Researcher: The target is a transglutaminase-like superfamily protein: MSLEFLNIANLLTKNQTLNQKIITLFYTVRDIPYGNIGSRNAIDVYKQNKGTCSGKHALLKELYVAIGVEVKEFIVMHSFNEIGVDFPKKVQQILDNTNIVDPHNFIKIKVNNQWLTIDATWNLQLKQFNFPINEIWNGNKSMPISVKCTNEVYETTQPEKLKKELIQKLPKKVQNQRLLFLKECTKWLDSV

The starting design is a 63-residue minibinder: MEKELDKILEEILSGLSKVSNYSPNIQKTIRERFRKFNEEEKIDFLKDLAKVYIPAVKEKLKK

Here is the predicted structure of the unmutated complex.
């Protein structure tokens, strides 16, 4: 456990009930701007204040573990072509040419002996582009996963390893176009 | 007194930004929570924040 994440989690949640702590940490991480930084490490997401579903959920996991909350990590396969976002022309052209399949990270946390789905992927400013944001959460029930899920869902203790394996199974063109999509999407989101 | 405590918070957060890579979103959450604290809670929070700040400054001063 990083002392920095322990200190941060405790500062953010000071004098809160467990339910309030869980909510505070969700909103704090959710509103970190979405974008690819070439790293999925929680510390890099924190330091750069930017991350994709992988890095943001790695950070959220570290913060939840720091306050004694049990976390399970998941990957679901989806296509960015089906997410319904109003992408700009340059980004949409990539989607028009290739089905961009992606392993999407989300987590579950244990609250009152129940496992609740948490998905903090999209920051609130992205609502203007129809991203499927979890806007309001009161801590007492699962939230929807923030992509159009397929039936291909994995629980894993090594999400980075599994994500790499799942990406490597994709056609090489799809792997390359996925990287281009993420790069161009991040470039666009930095400008808004 | 509360105005002085708010100024102390901003001075510490400004200093942390210079010596540490504290995320703007984390700082936003800290400010939102601090604004809702009463005077005793604000003092207690500033003590906790100082405990984090001092090691961060010491670490940055190492070369």
């Amino acid at each position: 456990m990083s002392l920095e994440f322990l200190n941060i989690a405790n500062l953010l949640t000071k004098n809160q009930t467990l339910n309030q702590k869980i909510i505070t940490l969700f909103y704090t991480v959710r509103d970190i701007p979405y974008g690819n930084i070439g790293s999925r490490n929680a510390i890099d997401v924190y330091k750069q204040n930017k991350g994709t579903c992988s890095g943001k959920h790695a950070l959220l996991k570290e913060l939840y573990v720091a306050i004694g909350v049990e976390v399970k990590e998941f990957i679901v396969m989806h296509s960015f072509n089906e997410i319904g976002v109003d992408f700009p022309k340059k980004v949409q052209q990539i989607l028009d040419n290739t089905n961009i399949v992606d392993p999407h990270n989300f987590i579950k946390i244990k609250v009152n002996n129940q496992w609740l789905t948490i998905d903090a992927t999209w920051n609130l400013q992205l609502k203007q582009f129809n991203f499927p944001i979890n806007e309001i959460w009161n801590g007492n029930k699962s939230m929807p996963i923030s992509v159009k899920c397929t039936n291909e869902v994995y629980e894993t203790t090594q999400p980075e390893k599994l994500k790499k394996e799942l990406i490597q199974k994709l056609p090489k063109k799809v792997q390359n176009q996925r990287l281009l999509f993420l790069k161009e999407c991040t470039k666009w989101l930095d400008s808004v | 007194m509360e105005k002085e405590l708010d100024k102390i918070l901003e001075e510490i957060l400004s200093g942390l930004s210079k010596v540490s890579n504290y995320s703007p979103n984390i700082q936003k959450t800290i400010r939102e929570r601090f604004r809702k604290f009463n005077e005793e809670e604000k003092i207690d929070f500033l003590k906790d924040l100082a405990k984090v700040y001092i090691p961060a400054v010491k670490e940055k001063l190492k070369k």

Where do they meet?

Modeller: Binder helices 2 and 3, and the loop before helix 2, cover a nonpolar patch formed by the target's Ile8, Leu11, Leu12 and Tyr46. The target's Thr28, Asp31 and Asn49 line one side, and its Lys14 the other. All structures and outcomes here are computed rather than measured, so real binding may differ.

Researcher: Call the best design so far the template. In the first trial, does the binder with S23W and T29S retain, exceed or fall short of its binding?

Modeller: It is predicted to fall far short. Ser23 hydrogen-bonds to the target's Asn49, whereas Trp23 lies against target Leu11 and Tyr46 and bonds to the latter. Ser29 loses threonine's contacts with target Leu12 and Thr28. The binder shifts, and its Asn25 loses a bond to the target backbone at Asp31. Either substitution could be responsible.

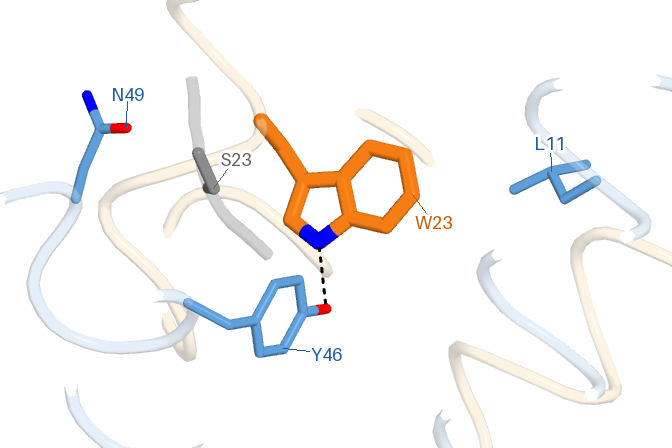
S23W near target Leu11, Tyr46 and Asn49, with the old side chain gray, the new one orange and target residues blue. The close-ups each come from a single predicted structure, whose polar contacts are dashed; the discussion ignores those that don't recur across predictions.

Researcher: Does N25T leave binding unchanged?

Modeller: No, predicted binding goes up, and this becomes the template. Near the start of helix 2, Thr25 keeps asparagine's packing against target Asp31 and Ile32 and its hydrogen bond to Asn49, but gives up the bond to the Asp31 backbone. The contacts alone don't explain the gain; perhaps a compact, less flexible side chain fits better.

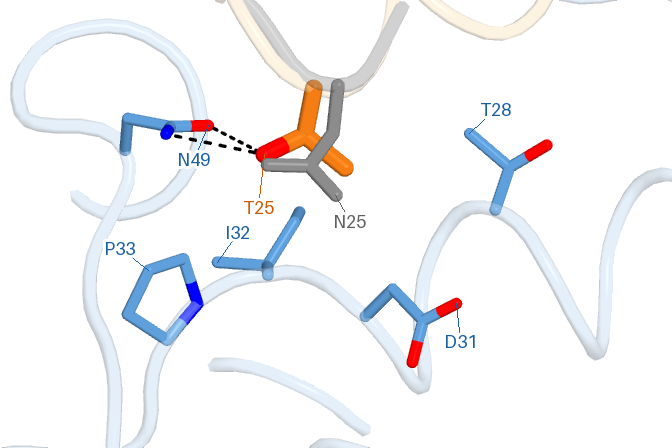
N25T with target Thr28, Asp31, Ile32, Pro33 and Asn49.

Researcher: Is the S23E variant a stronger or weaker binder than the template?

Modeller: Much weaker, in the prediction. Glu23, in the loop, rests against target Tyr46 and Asn49 but lacks serine's hydrogen bond to Asn49. A longer, charged side chain may be harder to accommodate without a bonding partner.

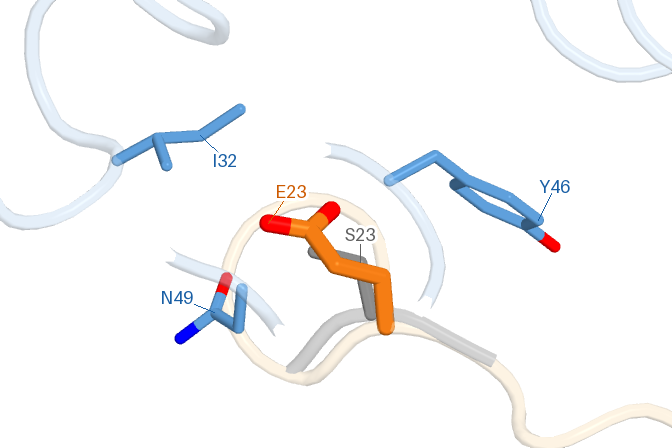
S23E with target Ile32, Tyr46 and Asn49.

Researcher: Which word fits T25F, stronger or weaker?

Modeller: Weaker, by a wide predicted margin. Phe25 touches target Thr28 instead of Asp31 and Ile32, and its ring cannot replace the hydrogen bond to Asn49. Binder Val52 also leaves target Asn7. The ring seems too large and nonpolar for this spot.

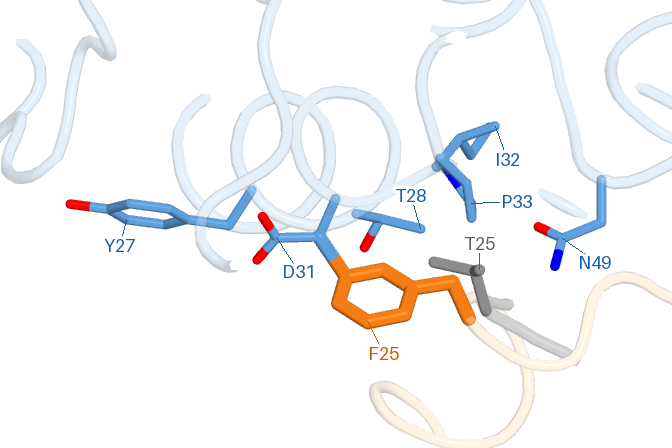
T25F with target Thr28, Asp31, Ile32 and Asn49.

Researcher: Does N21G with I30L retain, exceed or fall short of the template's binding?

Modeller: It exceeds it in the prediction, so both are carried forward. Ile30 in helix 2 only grazes target Leu12, while Leu30 settles against Leu11 and Leu12. Loop position 21 skims target Tyr46 and Lys47 either way. Binder Tyr22 now reaches target Ile8, and the backbone of binder Thr25 bonds to target Asn49. Leucine may fill the patch better and glycine may relax the loop, but their contributions cannot be separated.

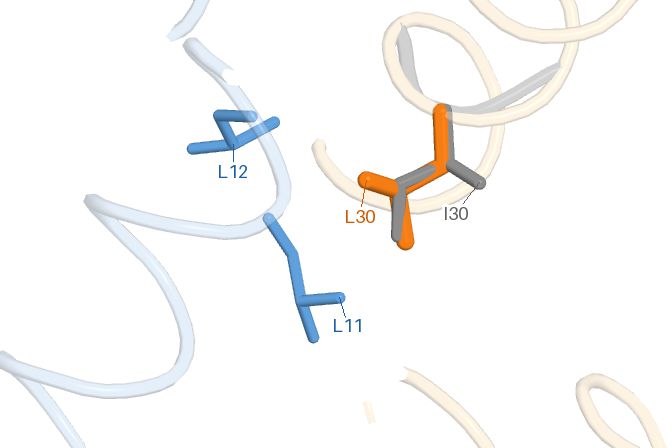
I30L with target Leu11 and Leu12.

Researcher: Is binding unchanged by E41H?

Modeller: No, predicted binding drops sharply. Glu41 in helix 3 only brushes target Asn15, yet with histidine the binder has no reliable placement. That slight contact doesn't explain the loss, though removing negative charge near target Lys14 might matter.

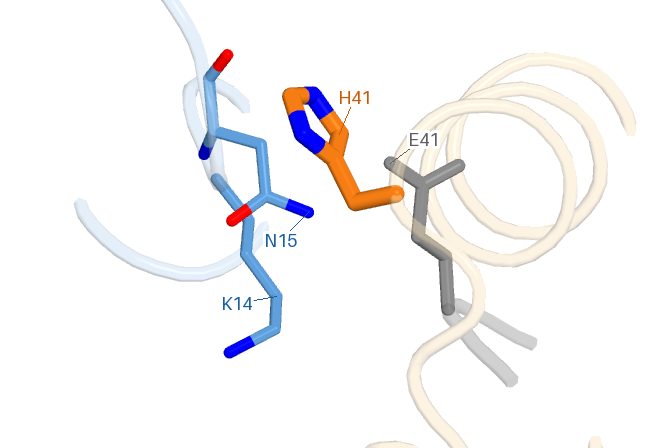
E41H laid onto the template's pose, with target Lys14 and Asn15.

Researcher: Is E32K stronger or weaker?

Modeller: Neither; it is expected to be about on par, and the template stays. This helix 2 position has no lasting contact with the target as either residue, which probably explains why reversing its charge is tolerated. Binder Val52 picks up target Leu11 without evident benefit.

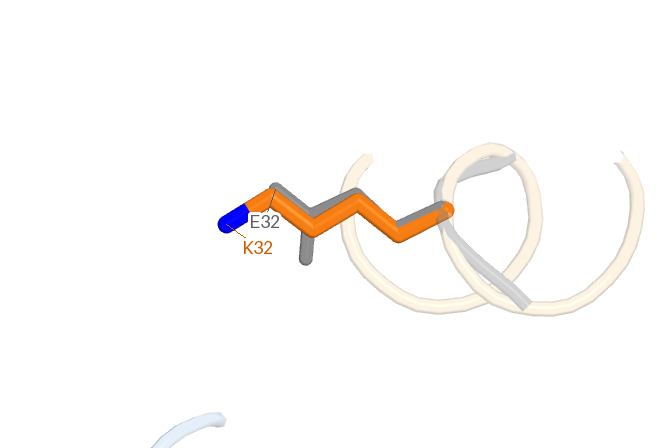
E32K, with no target residue close enough to be drawn.

Researcher: Stronger or weaker for S23E together with V52Y?

Modeller: Weaker, as modelled. Glu23 loses serine's bond to target Asn49 and hardly reaches it or Tyr46. In helix 3, Tyr52 extends valine's contact with target Asn7 to Leu11 as well. The loss agrees with S23E alone, though tyrosine's own effect is unresolved.

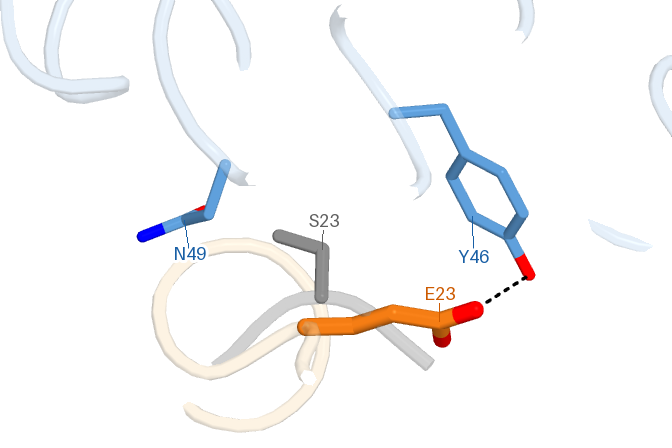
S23E with target Tyr46 and Asn49.

Researcher: And S23E with P55Q: does it retain, exceed or fall short of the template's binding?

Modeller: It is predicted to retain it, so neither is adopted. This time Glu23 hydrogen-bonds to target Tyr46 in place of Asn49. Gln55 in helix 3 touches target Leu3, where proline has no consistent contact, and binder Val52 reaches target Leu11. These gains may offset the lost bond, so the cost of glutamate appears to depend on context.

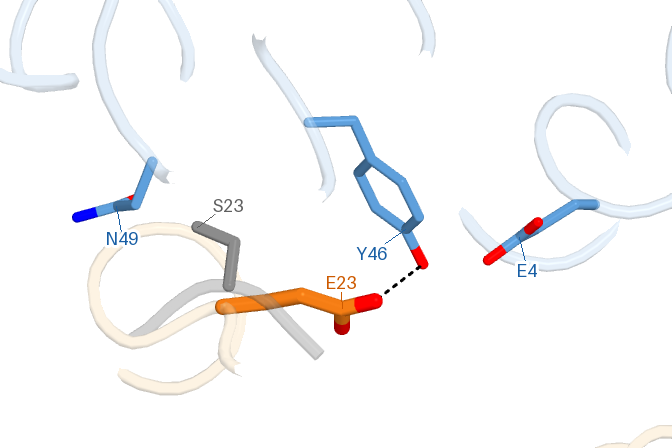
S23E with target Glu4, Tyr46 and Asn49.

Researcher: Does L30K leave binding as it is?

Modeller: No, expected binding falls steeply. Leu30 sits against target Leu11 and Leu12, and with lysine no dependable binding arrangement emerges. Burying a charge against those leucines is probably too costly.

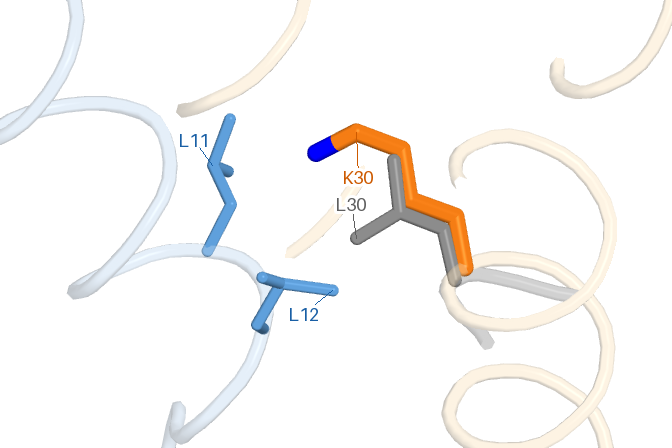
L30K laid onto the template's pose, with target Leu11 and Leu12.

Researcher: Is the variant with P24L and I26V a stronger or weaker binder?

Modeller: Neither; it is modelled as roughly level, and the template stands. At the start of helix 2, Leu24 largely loses proline's contact with target Asn49. Val26 keeps isoleucine's contacts with target Leu12 and Tyr46 but not Ile8, which binder Tyr22 also leaves. Packing on Ile8 therefore looks dispensable here.

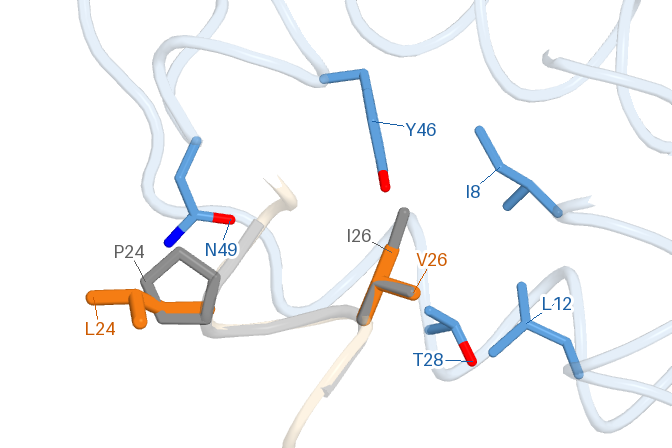
P24L and I26V with target Ile8, Leu12, Thr28, Tyr46 and Asn49.

Researcher: Which describes Y22F, stronger or weaker?

Modeller: Neither; predicted binding is about equal, so tyrosine stays. Both rings lie against target Ile8 and Tyr46, suggesting that this loop residue's hydroxyl adds little. Binder Ser23 trades packing on target Tyr46 for a hydrogen bond between their backbones.

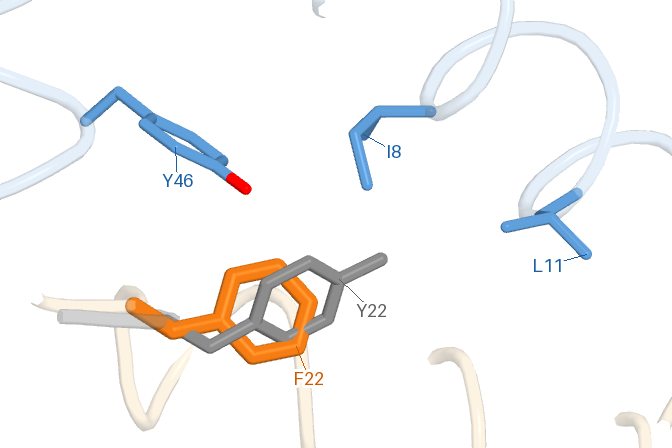
Y22F with target Ile8, Leu11 and Tyr46.

Researcher: Does Y22F with T25L retain, exceed or fall short of the template's binding?

Modeller: The prediction has it falling far short. Leu25 still meets target Asp31 and Ile32, but the side-chain and backbone bonds to Asn49 disappear, and Phe22 only skims target Ile8 and Tyr46. Since Y22F alone is neutral, leucine is the likely cause. Like Phe25, it has no polar group to offer the target.

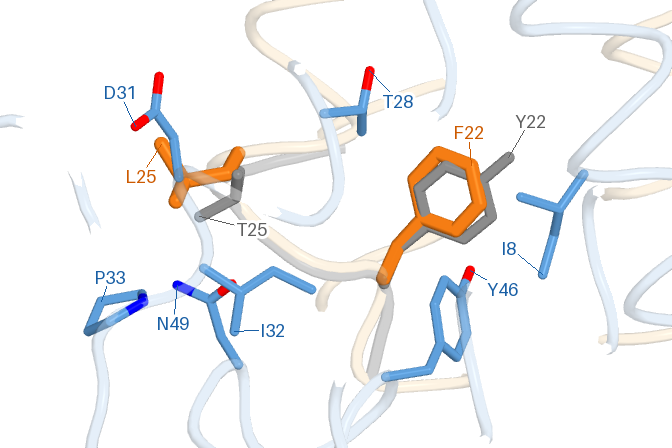
T25L and Y22F with target Ile8, Asp31, Ile32, Tyr46 and Asn49.

Researcher: Does L30H leave binding unchanged?

Modeller: No, computed binding goes down a long way. His30 abandons leucine's packing on target Leu11 and Leu12 and hydrogen-bonds to Tyr46 as the binder shifts. Binder Ser23 loses target Asn49, and new loop contacts with target Glu4 and Lys47 don't compensate. As with lysine, a polar side chain seems ill suited to this patch.

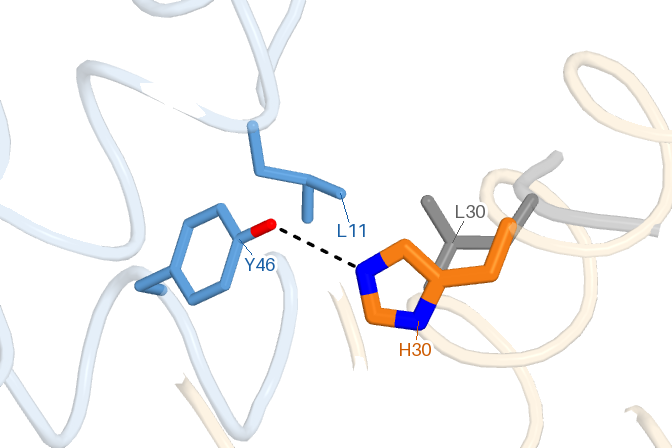
L30H with target Leu11 and Tyr46, the old binder laid onto the new pose.

Researcher: Is F45R with D48P stronger or weaker?

Modeller: Far weaker by prediction, with no trustworthy placement on the target. Phe45 covers target Leu11 and Lys14, and Asp48 forms a salt bridge with that lysine. Arginine brings a like charge near it, while proline removes the bridge and may distort helix 3. Either could be enough.

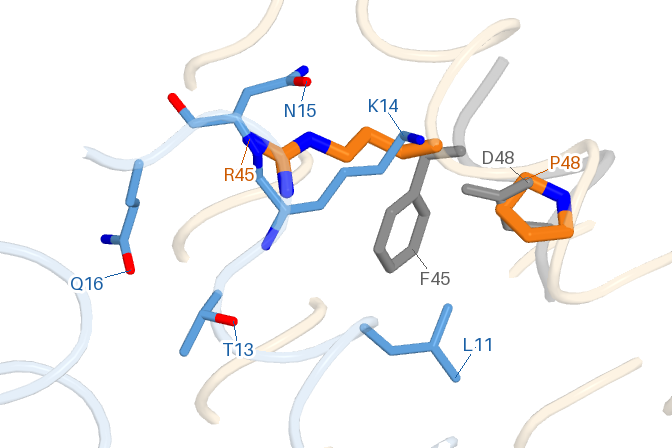
F45R and D48P laid onto the template's pose, with target Leu11, Thr13, Lys14, Asn15 and Gln16.

Researcher: Which design is best overall?

Modeller: The one carrying N21G, N25T and I30L, predicted to bind far better than the start: MEKELDKILEEILSGLSKVSGYSPTIQKTLRERFRKFNEEEKIDFLKDLAKVYIPAVKEKLKK

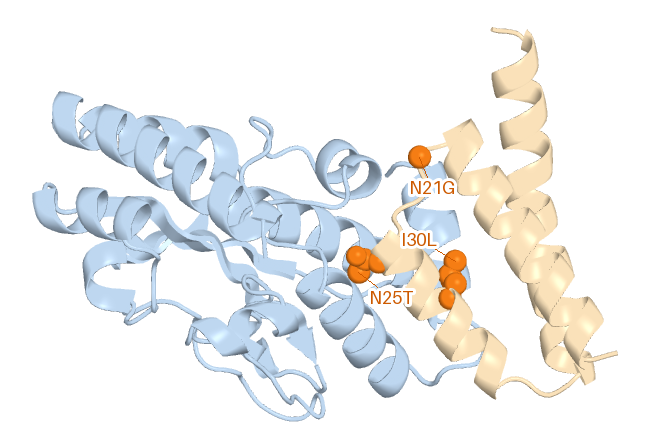
The final complex, target pale blue and binder pale orange, with side chains that differ from the start as orange spheres.

Researcher: What does this target want from a binder?

Modeller: The predictions favor nonpolar cover for the target's Leu11, Leu12 and Tyr46, supplied by leucine at binder position 30, isoleucine or valine at 26, an aromatic ring at 22, and Phe45 and Leu49. Beside target Asn49 they favor small hydrogen-bonding side chains, threonine at 25 and serine at 23.

In the best model, binder Asp44 and Asp48 also pair with target Lys14, Thr29 bonds to target Thr28, and Arg33 bonds to the target backbone at Leu12 and Lys14, though none of these is tested alone.

The predictions argue against bulky nonpolar residues at binder position 25, polar or charged ones at 30, histidine at 41, and arginine at 45 combined with proline at 48. Glutamate at 23 is risky, with even its best combination only matching the template.